The target is a bacterial PqqD family protein, possibly just one domain of it: MKFKSSFELRDVCGEHVLLATGIENINFSSLINLNETAADIYKNFVEKEFELSDVVDFVEKNYEGADHAKIVEDITALFEKFRESGVVES

The starting binder is an antibody Fv: VH: EVQLVQSGPEVKKPGASIKVSCRASGYTSTDLVITWVRQAPGQGLEWMGWINPNSGGTNSAQKFQGRVTMTTDTSTSTAYMEVRSLRSDDTAVYYCARYVLDEEKNELFFYWGQGTLVTVSS VL: DIVMTQSPLSLPVTLGQPASISCRSSRGYLFGDDFYVVNWFQQRPGQSPRRLIHNTKNRDSGVPDRFSGSGSRTDFTLKISRVEAEDVGVYYCMQNEFGVWTFGQGTKVEIK

Folding the sequences together gives this model.
């Protein structure tokens, strides 16, 4: 899967804001606020082709104290939202 | 400075429709989503839905699906929200709200309209 | 669906004293910060809401520094370090999940 090139992540006064810069999906709400973890995921995987397992591996390497099953659950939920909003290509 | 100016208060009978307008002035460079929220008397804030003025896409809360239509007129910078088949428990103040991105300040502002009181009574 | 639960719902305070409002989300992520942004709004009597805090802890421009936000995962707090008369009103937490807004019930702050 891959993040669409028609979006841009911007740092706006302490917020991580994902904005559409081109043709956008009708399910996209103009902007999405991402927390620190979701913003780090976007920054690391933008411009790359990846699988959900690559995202899980990235999170496990960079964040301590979470068990694998919870990381998989949370990342799966995040990417379901990204797909629904048209931020990722299948 | 951005202002969101809404249409005036209205009194409606059950079964009627209401269309509330929200006009933006002092507009900046980014057309972000317009969100609708209502507040029944003495109650909290309740999200109704949003409309993206660029794509025409909408999303609404489950309880309003089938009764609520949101539209925009970009030539007048005006958003509209219509509630059909009004009931007495639709009596509320209806607000529009939106983000405004100030590119020069690199800051995301959040504005609310003044609210529109809709009273539904027999 | 996500539920945001505020506590207390009514908060009588003495001028110049601190106040604290809690907000709990029915859903949170285990690792790091929550994926969902929490905002705090103030609604003074007879007025539209006004955003005070965005992204859990960041004050909006023009908001006095006596207001602070904190929290992680499912538990969030708005604090007023020294309550002033103008702080009377109802305070709402809100979670914005990809454009879908979920508000807490509100906390009414009054001067006793």
């Amino acid at each position: 899967m891959k993040f669409k090139s028609s979006f841009e992540l911007r740092d706006v006064c302490g917020e991580h804001v994902l904005l559409a810069t081109g043709i956008e999906n009708i399910n996209f709400s103009s902007l999405i606020n991402l927390n620190e973890t979701a913003a780090d995921i976007y920054k690391n995987f933008v411009e790359k082709e990846f699988e959900l397992s690559d995202v899980v591996d990235f999170v496990e390497k960079n964040y301590e104290g979470a068990d694998h099953a919870k990381i998989v659950e949370d990342i799966t939920a995040l990417f379901e939202k990204f797909r629904e909003s048209g931020v990722v290509e299948s | 400075e951005v202002q969101l100016v809404q249409s005036g208060p209205e009194v409606k009978k059950p079964g009627a429709s209401i269309k509330v307008s929200c006009r933006a002035s002092g507009y900046t460079s980014t057309d972000l989503v317009i969100t609708w929220v209502r507040q029944a008397p003495g109650q909290g804030l309740e999200w109704m839905g949003w409309i993206n003025p660029n794509s025409g896409g909408t999303n609404s809360a489950q309880k309003f699906q089938g009764r609520v239509t949101m539209t925009t007129d970009t030539s007048t910078s005006t958003a509209y929200m219509e509630v059909r088949s009004l009931r007495s428990d639709d009596t509320a103040v209806y607000y529009c709200a939106r983000y405004v991105l100030d590119e020069e300040k690199n800051e995301l502002f959040f504005y609310w309209g003044q609210g529109t009181l809709v009273t539904v009574s027999s | 669906d996500i539920v945001m639960t505020q506590s207390p719902l009514s908060l009588p305070v003495t001028l110049g004293q601190p106040a604290s409002i809690s907000c709990r989300s029915s859903r949170g992520y285990l690792f790091g910060d929550d994926f969902y942004v929490v905002n705090w709004f103030q609604q003074r009597p007879g007025q539209s809401p006004r955003r005070l805090i965005h992204n859990t802890k960041n004050r909006d421009s023009g908001v006095p520094d006596r207001f602070s936000g904190s929290g992680s995962r499912t538990d969030f707090t708005l604090k007023i370090s020294r309550v002033e008369a103008e702080d009377v009103g109802v305070y709402y937490c809100m979670q914005n999940e990809f454009g879908v807004w979920t508000f807490g019930q509100g906390t009414k702050v009054e001067i006793k």

The site has two sides. The heavy chain meets the target's strand residues R10 to V12 and the loop from I26 to L31. The light chain reaches the C13–G14 turn, I32, N35 and a helical face that includes D74, L78, K81 and F82. Numbering runs sequentially along each chain, with no antibody scheme. Binder residues are marked heavy or light, and unmarked residues are the target's. All structures and binding effects here come from computer modelling, with nothing measured.

Trial 1 is heavy G57S, and predicted binding afterwards is much weaker. The glycine, in CDR-H2, only grazes I26, and serine finds no lasting contact. Elsewhere, heavy V33 loses its backbone hydrogen bond to S30, heavy W50 comes off F28, and heavy N106 loses its hydrogen bond to R10. Perhaps the loop needs a backbone shape that comes easily only to glycine.

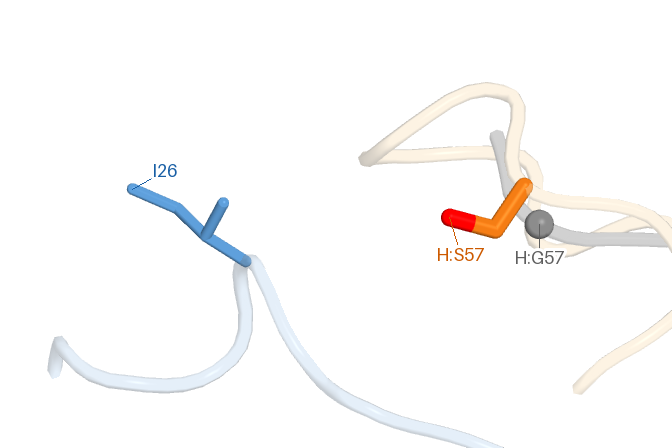
Heavy G57S beside target I26, with the old side chain in gray, the new one in orange and target residues in blue. Here and below, any dashes link polar atoms that lie close in one sampled model; the text follows the consensus of the predictions, so the two can differ.

In trial 2, heavy L101P is predicted to be severely detrimental. The leucine, in CDR-H3, packs against V12, and with proline there is no reliable model of the complex. Proline both shortens the side chain and constrains the backbone, and either could be responsible.

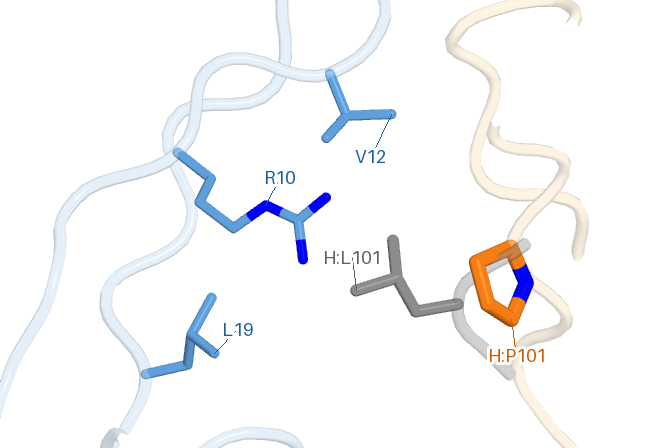
Heavy L101P with target R10, V12 and L19.

With light L30I in trial 3, predicted affinity probably decreases. The isoleucine keeps this CDR-L1 position's backbone hydrogen bond to D74 but gives up leucine's packing on A66 and K70. Hydrogen bonds from light D33 to N35 and light N58 to G14 also go. Branching closer to the backbone may fit this spot less well.

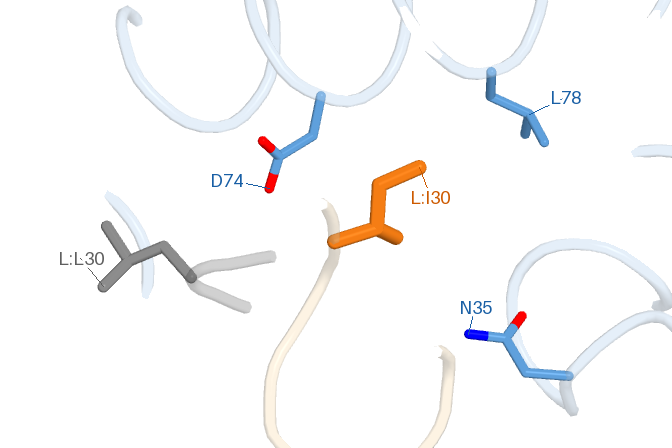
Light L30I with target N35, D74 and L78, the old binder laid onto the new pose.

Trial 4 applies heavy N52I + heavy N54D + light D34F + light F35H, and binding is expected to go down sharply. Beforehand, heavy N52 hydrogen-bonds to the F28 backbone, heavy N54 has no stable contact, the light D34 backbone bonds to N35, and light F35 packs on A38, D74 and L78. The variant cannot be placed with confidence. Losing the heavy N52 amide or making the light F35 ring polar could each hurt, but the effects cannot be separated.

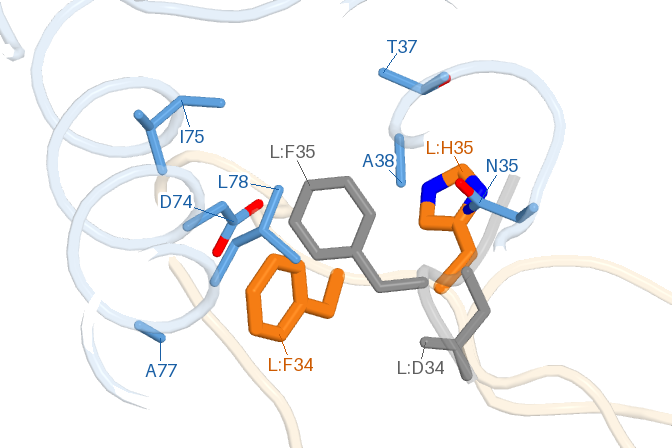
Light D34F + light F35H, laid onto the earlier pose, near target N35, A38, D74 and L78.

Trial 5 gives reason to expect that heavy L32R makes binding weaker. Leucine in CDR-H1 packs on S30 and L31, whereas arginine merely brushes L19 and S30, and light D33 loses its bond to N35. A long, charged side chain seems a poor substitute for compact nonpolar packing here.

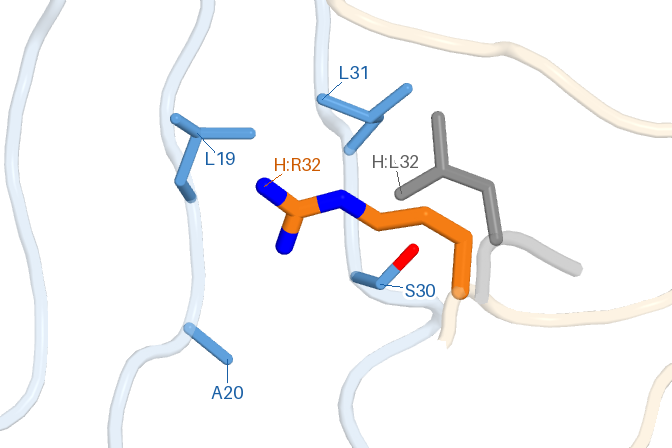
Heavy L32R with target L19, A20, S30 and L31.

The heavy L101A variant of trial 6 is predicted to bind far less strongly. Trimming the leucine that rests on V12 again leaves no trustworthy pose. Alanine lacks proline's backbone constraint, so the leucine side chain itself appears to matter, for contact or for supporting CDR-H3.

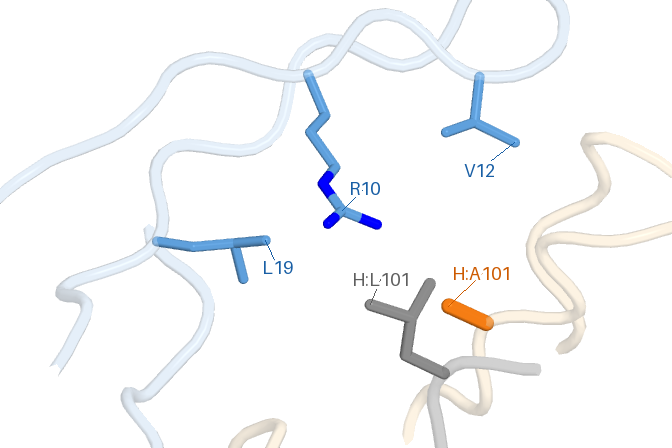
Heavy L101A with target R10, V12 and L19.

Trial 7 combines heavy V33A + light Y29R + light F31Y + light V100I, and predicted binding is stronger. Heavy A33 keeps valine's packing on S29 and backbone bond to S30, while light position 100 has no steady contact either way. Light Y29 lay against D74 and A77; arginine stays on D74 and adds a salt bridge to it. Light F31 packed on T37, V59, I71, D74 and I75. Tyrosine keeps V59 and I71, shifts toward Y63, E64 and A66, and hydrogen-bonds to the Y63 backbone.

Nearby, light F35 gains N35 and I75 and light F98 gains L78, although heavy N106 loses its bond to R10. The new charge pair and the extra aromatic packing are plausible causes, but no single mutation can take the credit. All four are carried forward in the best design so far.

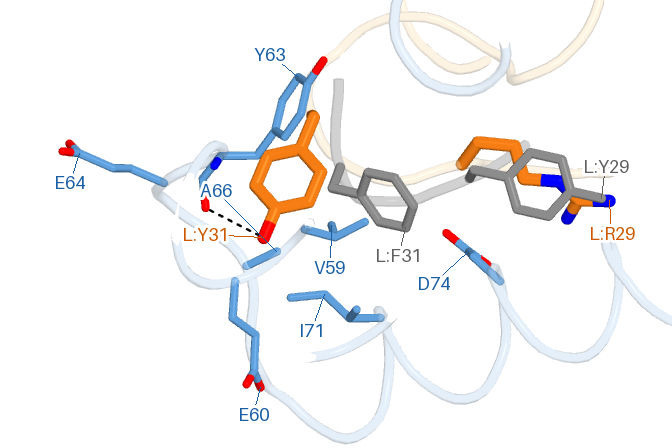
Light F31Y + light Y29R with target V59, Y63, E64, A66, I71 and D74.

In trial 8, light F98L is predicted to be detrimental. This CDR-L3 phenylalanine lies against I32, L78, K81 and F82, and leucine reaches only I32 and K81. Small gains at S29 and T37 come with losses around light Y31 and light F35. The hydrophobic patch seems to suit the broad phenyl ring better.

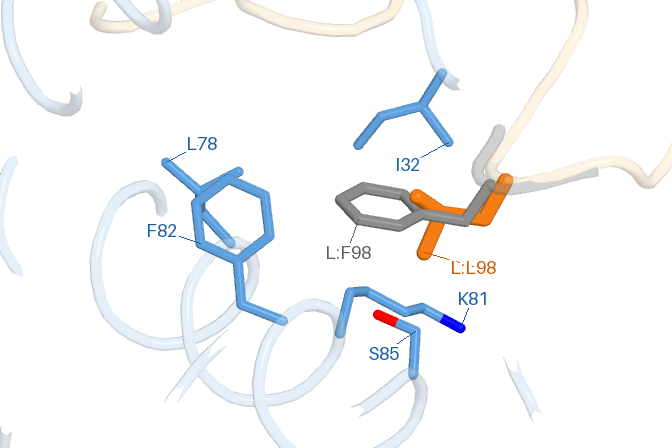
Light F98L with target I32, L78, K81, F82 and S85.

As a result of heavy W50D in trial 9, computed affinity falls steeply. The CDR-H2 tryptophan spreads across N27, F28 and S29, while aspartate offers just a hydrogen bond to S29. Contacts shift elsewhere too: heavy L32 leaves S30, and light R27 comes close to the like-charged K81. A small polar group apparently cannot replace that flat packing surface.

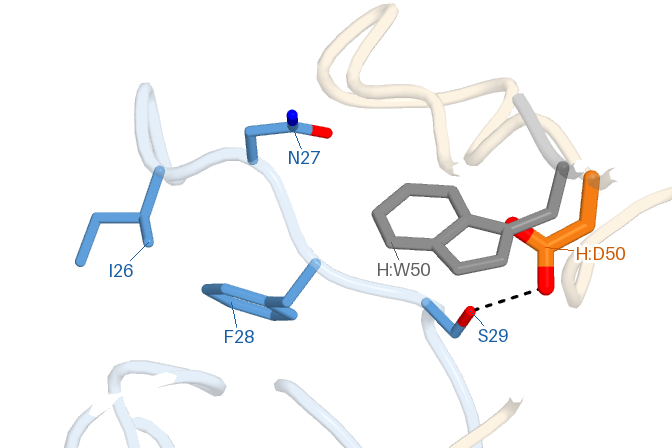
Heavy W50D with target I26, N27, F28 and S29.

If light N58Y is applied, as in trial 10, binding is expected to go up. In the best design so far, this CDR-L2 asparagine only skims C13 and G14. Tyrosine packs on G14, plausibly because glycine leaves the backbone exposed for a ring to lie against. Heavy L108 also picks up E15, while light Y31 loses E64 and light F35 loses N35. The tyrosine is kept.

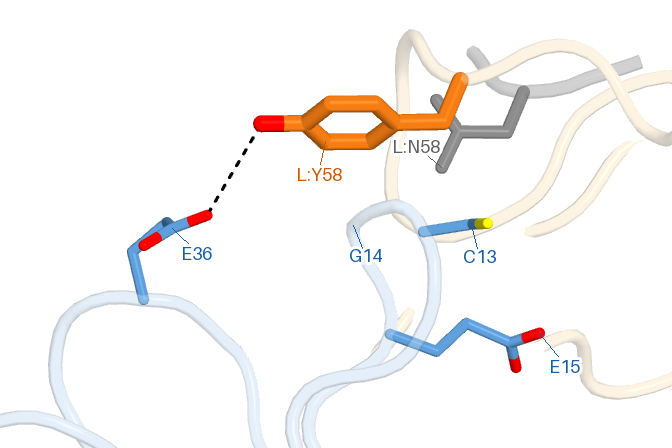
Light N58Y with target C13, G14, E15 and E36.

For trial 11, there is reason to expect that heavy L108N makes binding much weaker. This CDR-H3 leucine packs on E15 and L31, and the asparagine variant has no convincing pose. The side chains are similar in size, which suggests that nonpolar character is what counts against L31.

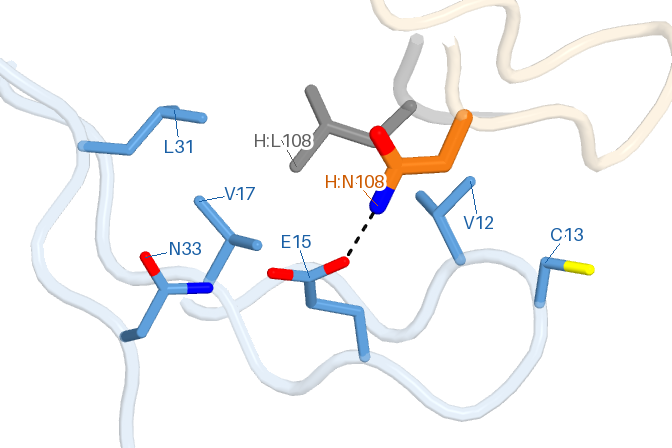
Heavy L108N with target V12, E15, V17, L31 and N33.

The light N96D variant of trial 12 is predicted to bind more strongly. The CDR-L3 asparagine hydrogen-bonds to N33, whereas aspartate hardly reaches it, and light F98 gains packing on L34. The loop may settle a little differently, but the contacts do not really explain the gain. Light D96 joins the best design so far.

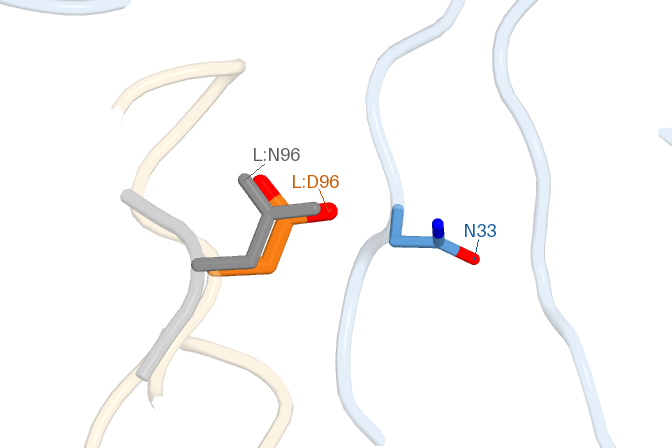
Light N96D beside target N33.

After heavy L108Q + light D34G + light F35I + light D96Y in trial 13, predicted binding is far weaker. These replace the leucine on E15 and L31, the aspartate whose backbone bonds to N35, the ring covering T37, A38, D74, I75 and L78, and the aspartate near N33. No dependable pose emerges. An amide at heavy 108 echoes trial 11, though any of the mutations could contribute.

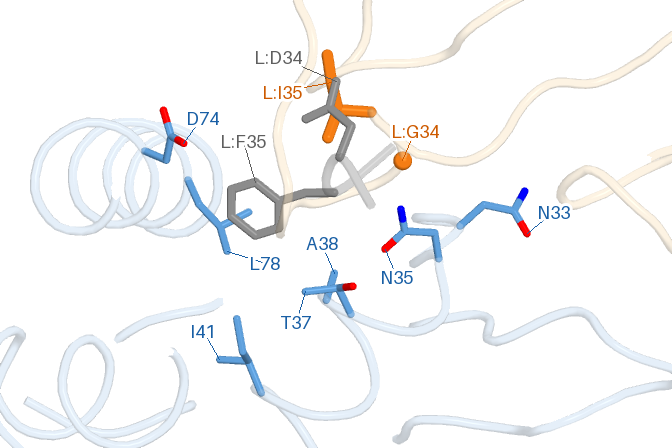
Light F35I + light D34G, laid onto the earlier pose, near target N35, T37, A38, D74 and L78.

In trial 14, heavy E103I is predicted to be about neutral. The CDR-H3 glutamate forms a salt bridge with R10, and isoleucine makes only glancing contact there. The bridge may be worth little because water competes for both charges. With no gain, the glutamate stays.

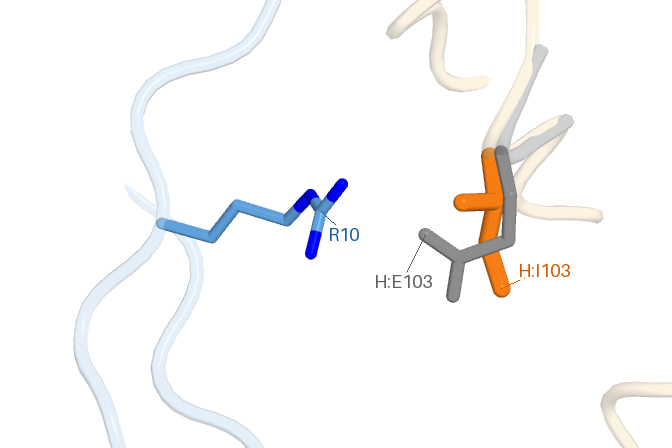
Heavy E103I beside target R10.

Trial 15 brings heavy G57Y + heavy L101Y + light Y58Q + light F98Y, and computed affinity drops a long way. Each new residue does touch the target. Heavy Y57 packs on N27, where glycine grazed I26. Heavy Y101 keeps the leucine's current packing on R10, adds a hydrogen bond to it and reaches L19. Light Q58 stays on G14. Light Y98 adds N33 and L78 but loses the backbone bond to S29.

Meanwhile, heavy W50 leaves N27, and heavy N52 loses E24 and S30. Disturbing CDR-H2 may outweigh the new contacts, but the blame cannot be assigned to one mutation.

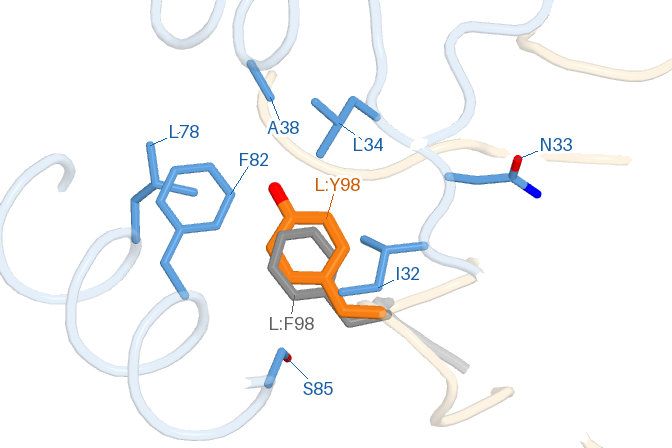
Light F98Y with target I32, N33, L34, L78 and F82.

With light Y31H in trial 16, binding is expected to stay roughly flat. The tyrosine now packs on G65 and A66, having shifted since trial 7, and histidine rests on K70 instead. This position seems able to accept either ring. The tyrosine is retained.

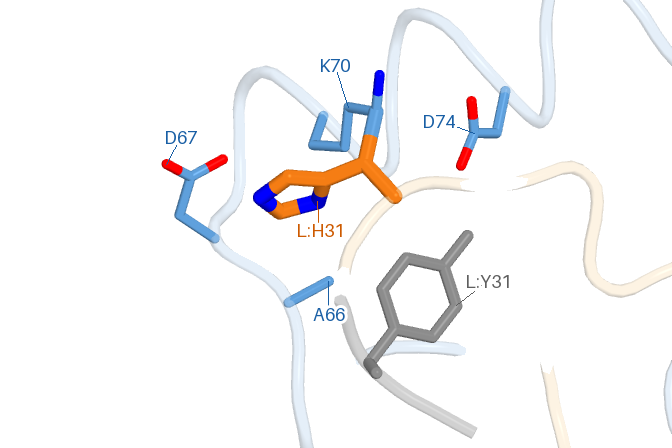
Light Y31H with target A66, D67, K70 and D74, the old binder laid onto the new pose.

In trial 17, there is reason to expect that heavy G57D + light Y31H + light H54F + light F98I makes binding much weaker. Heavy D57 loses even glycine's slight touch on I26. Light H31 moves from G65 and A66 to K70, with a backbone bond to D74. In the framework, light F54 still packs on E15 but cannot make histidine's hydrogen bond to the C13 backbone. Light I98 trades L34 for L78, and its backbone bond moves from S29 to S85.

Heavy W50 also comes off N27 and F28, and heavy A33 loses its bond to S30, despite new heavy-chain contacts with F28 and S29. Since light Y31H was neutral alone, suspicion falls on the other three together.

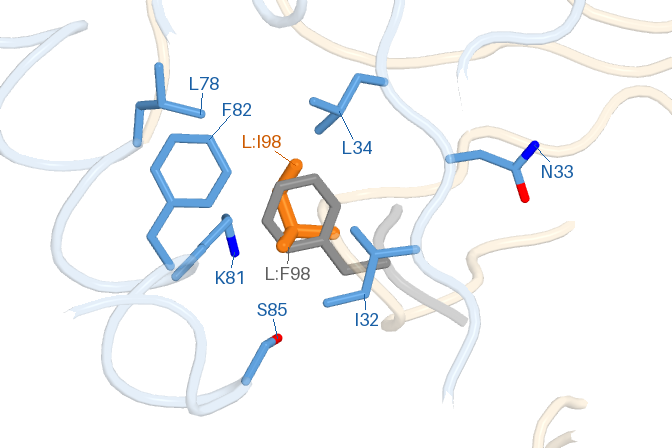
Light F98I with target I32, L34, L78, K81, F82 and S85.

The best design overall is the one from trial 12, carrying heavy V33A + light Y29R + light F31Y + light N58Y + light N96D + light V100I. Its interface is modelled with confidence, and it is predicted to bind far better than the starting Fv.

Its sequence is: VH: EVQLVQSGPEVKKPGASIKVSCRASGYTSTDLAITWVRQAPGQGLEWMGWINPNSGGTNSAQKFQGRVTMTTDTSTSTAYMEVRSLRSDDTAVYYCARYVLDEEKNELFFYWGQGTLVTVSS VL: DIVMTQSPLSLPVTLGQPASISCRSSRGRLYGDDFYVVNWFQQRPGQSPRRLIHNTKYRDSGVPDRFSGSGSRTDFTLKISRVEAEDVGVYYCMQDEFGIWTFGQGTKVEIK

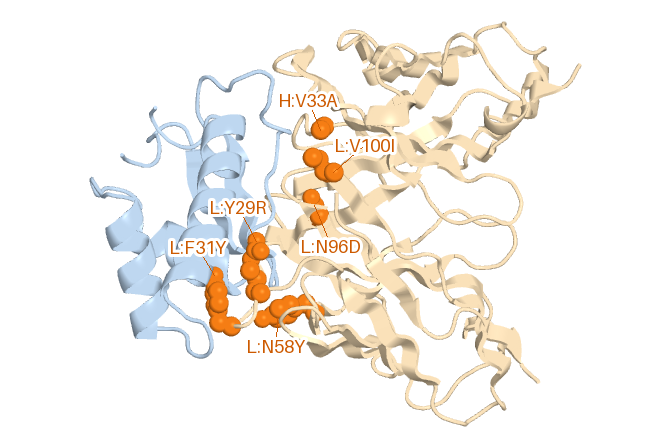
The whole final complex, with the target pale blue, the binder pale orange and the side chains that differ from the start as orange spheres.

On the heavy chain, the predictions favor tryptophan at position 50 across N27 to S29, leucines at 32 and 108 against L31, and leucine at 101 beside R10 and V12. Glycine is favored at heavy 57, where every variant with a replacement fared much worse. On the light chain, they favor phenylalanine at position 98 against I32 and F82, tyrosine at 58 over G14, aspartate at 96 and probably leucine at 30. Light R29 near D74 and light F35 against the helices also look useful, though neither was changed alone.

There is some latitude at light 31, which takes tyrosine or histidine, and at heavy 103, whose salt bridge appears dispensable. What the predictions advise against is shrinking the main packing residues or making them polar or charged, even when the replacement offers a new hydrogen bond.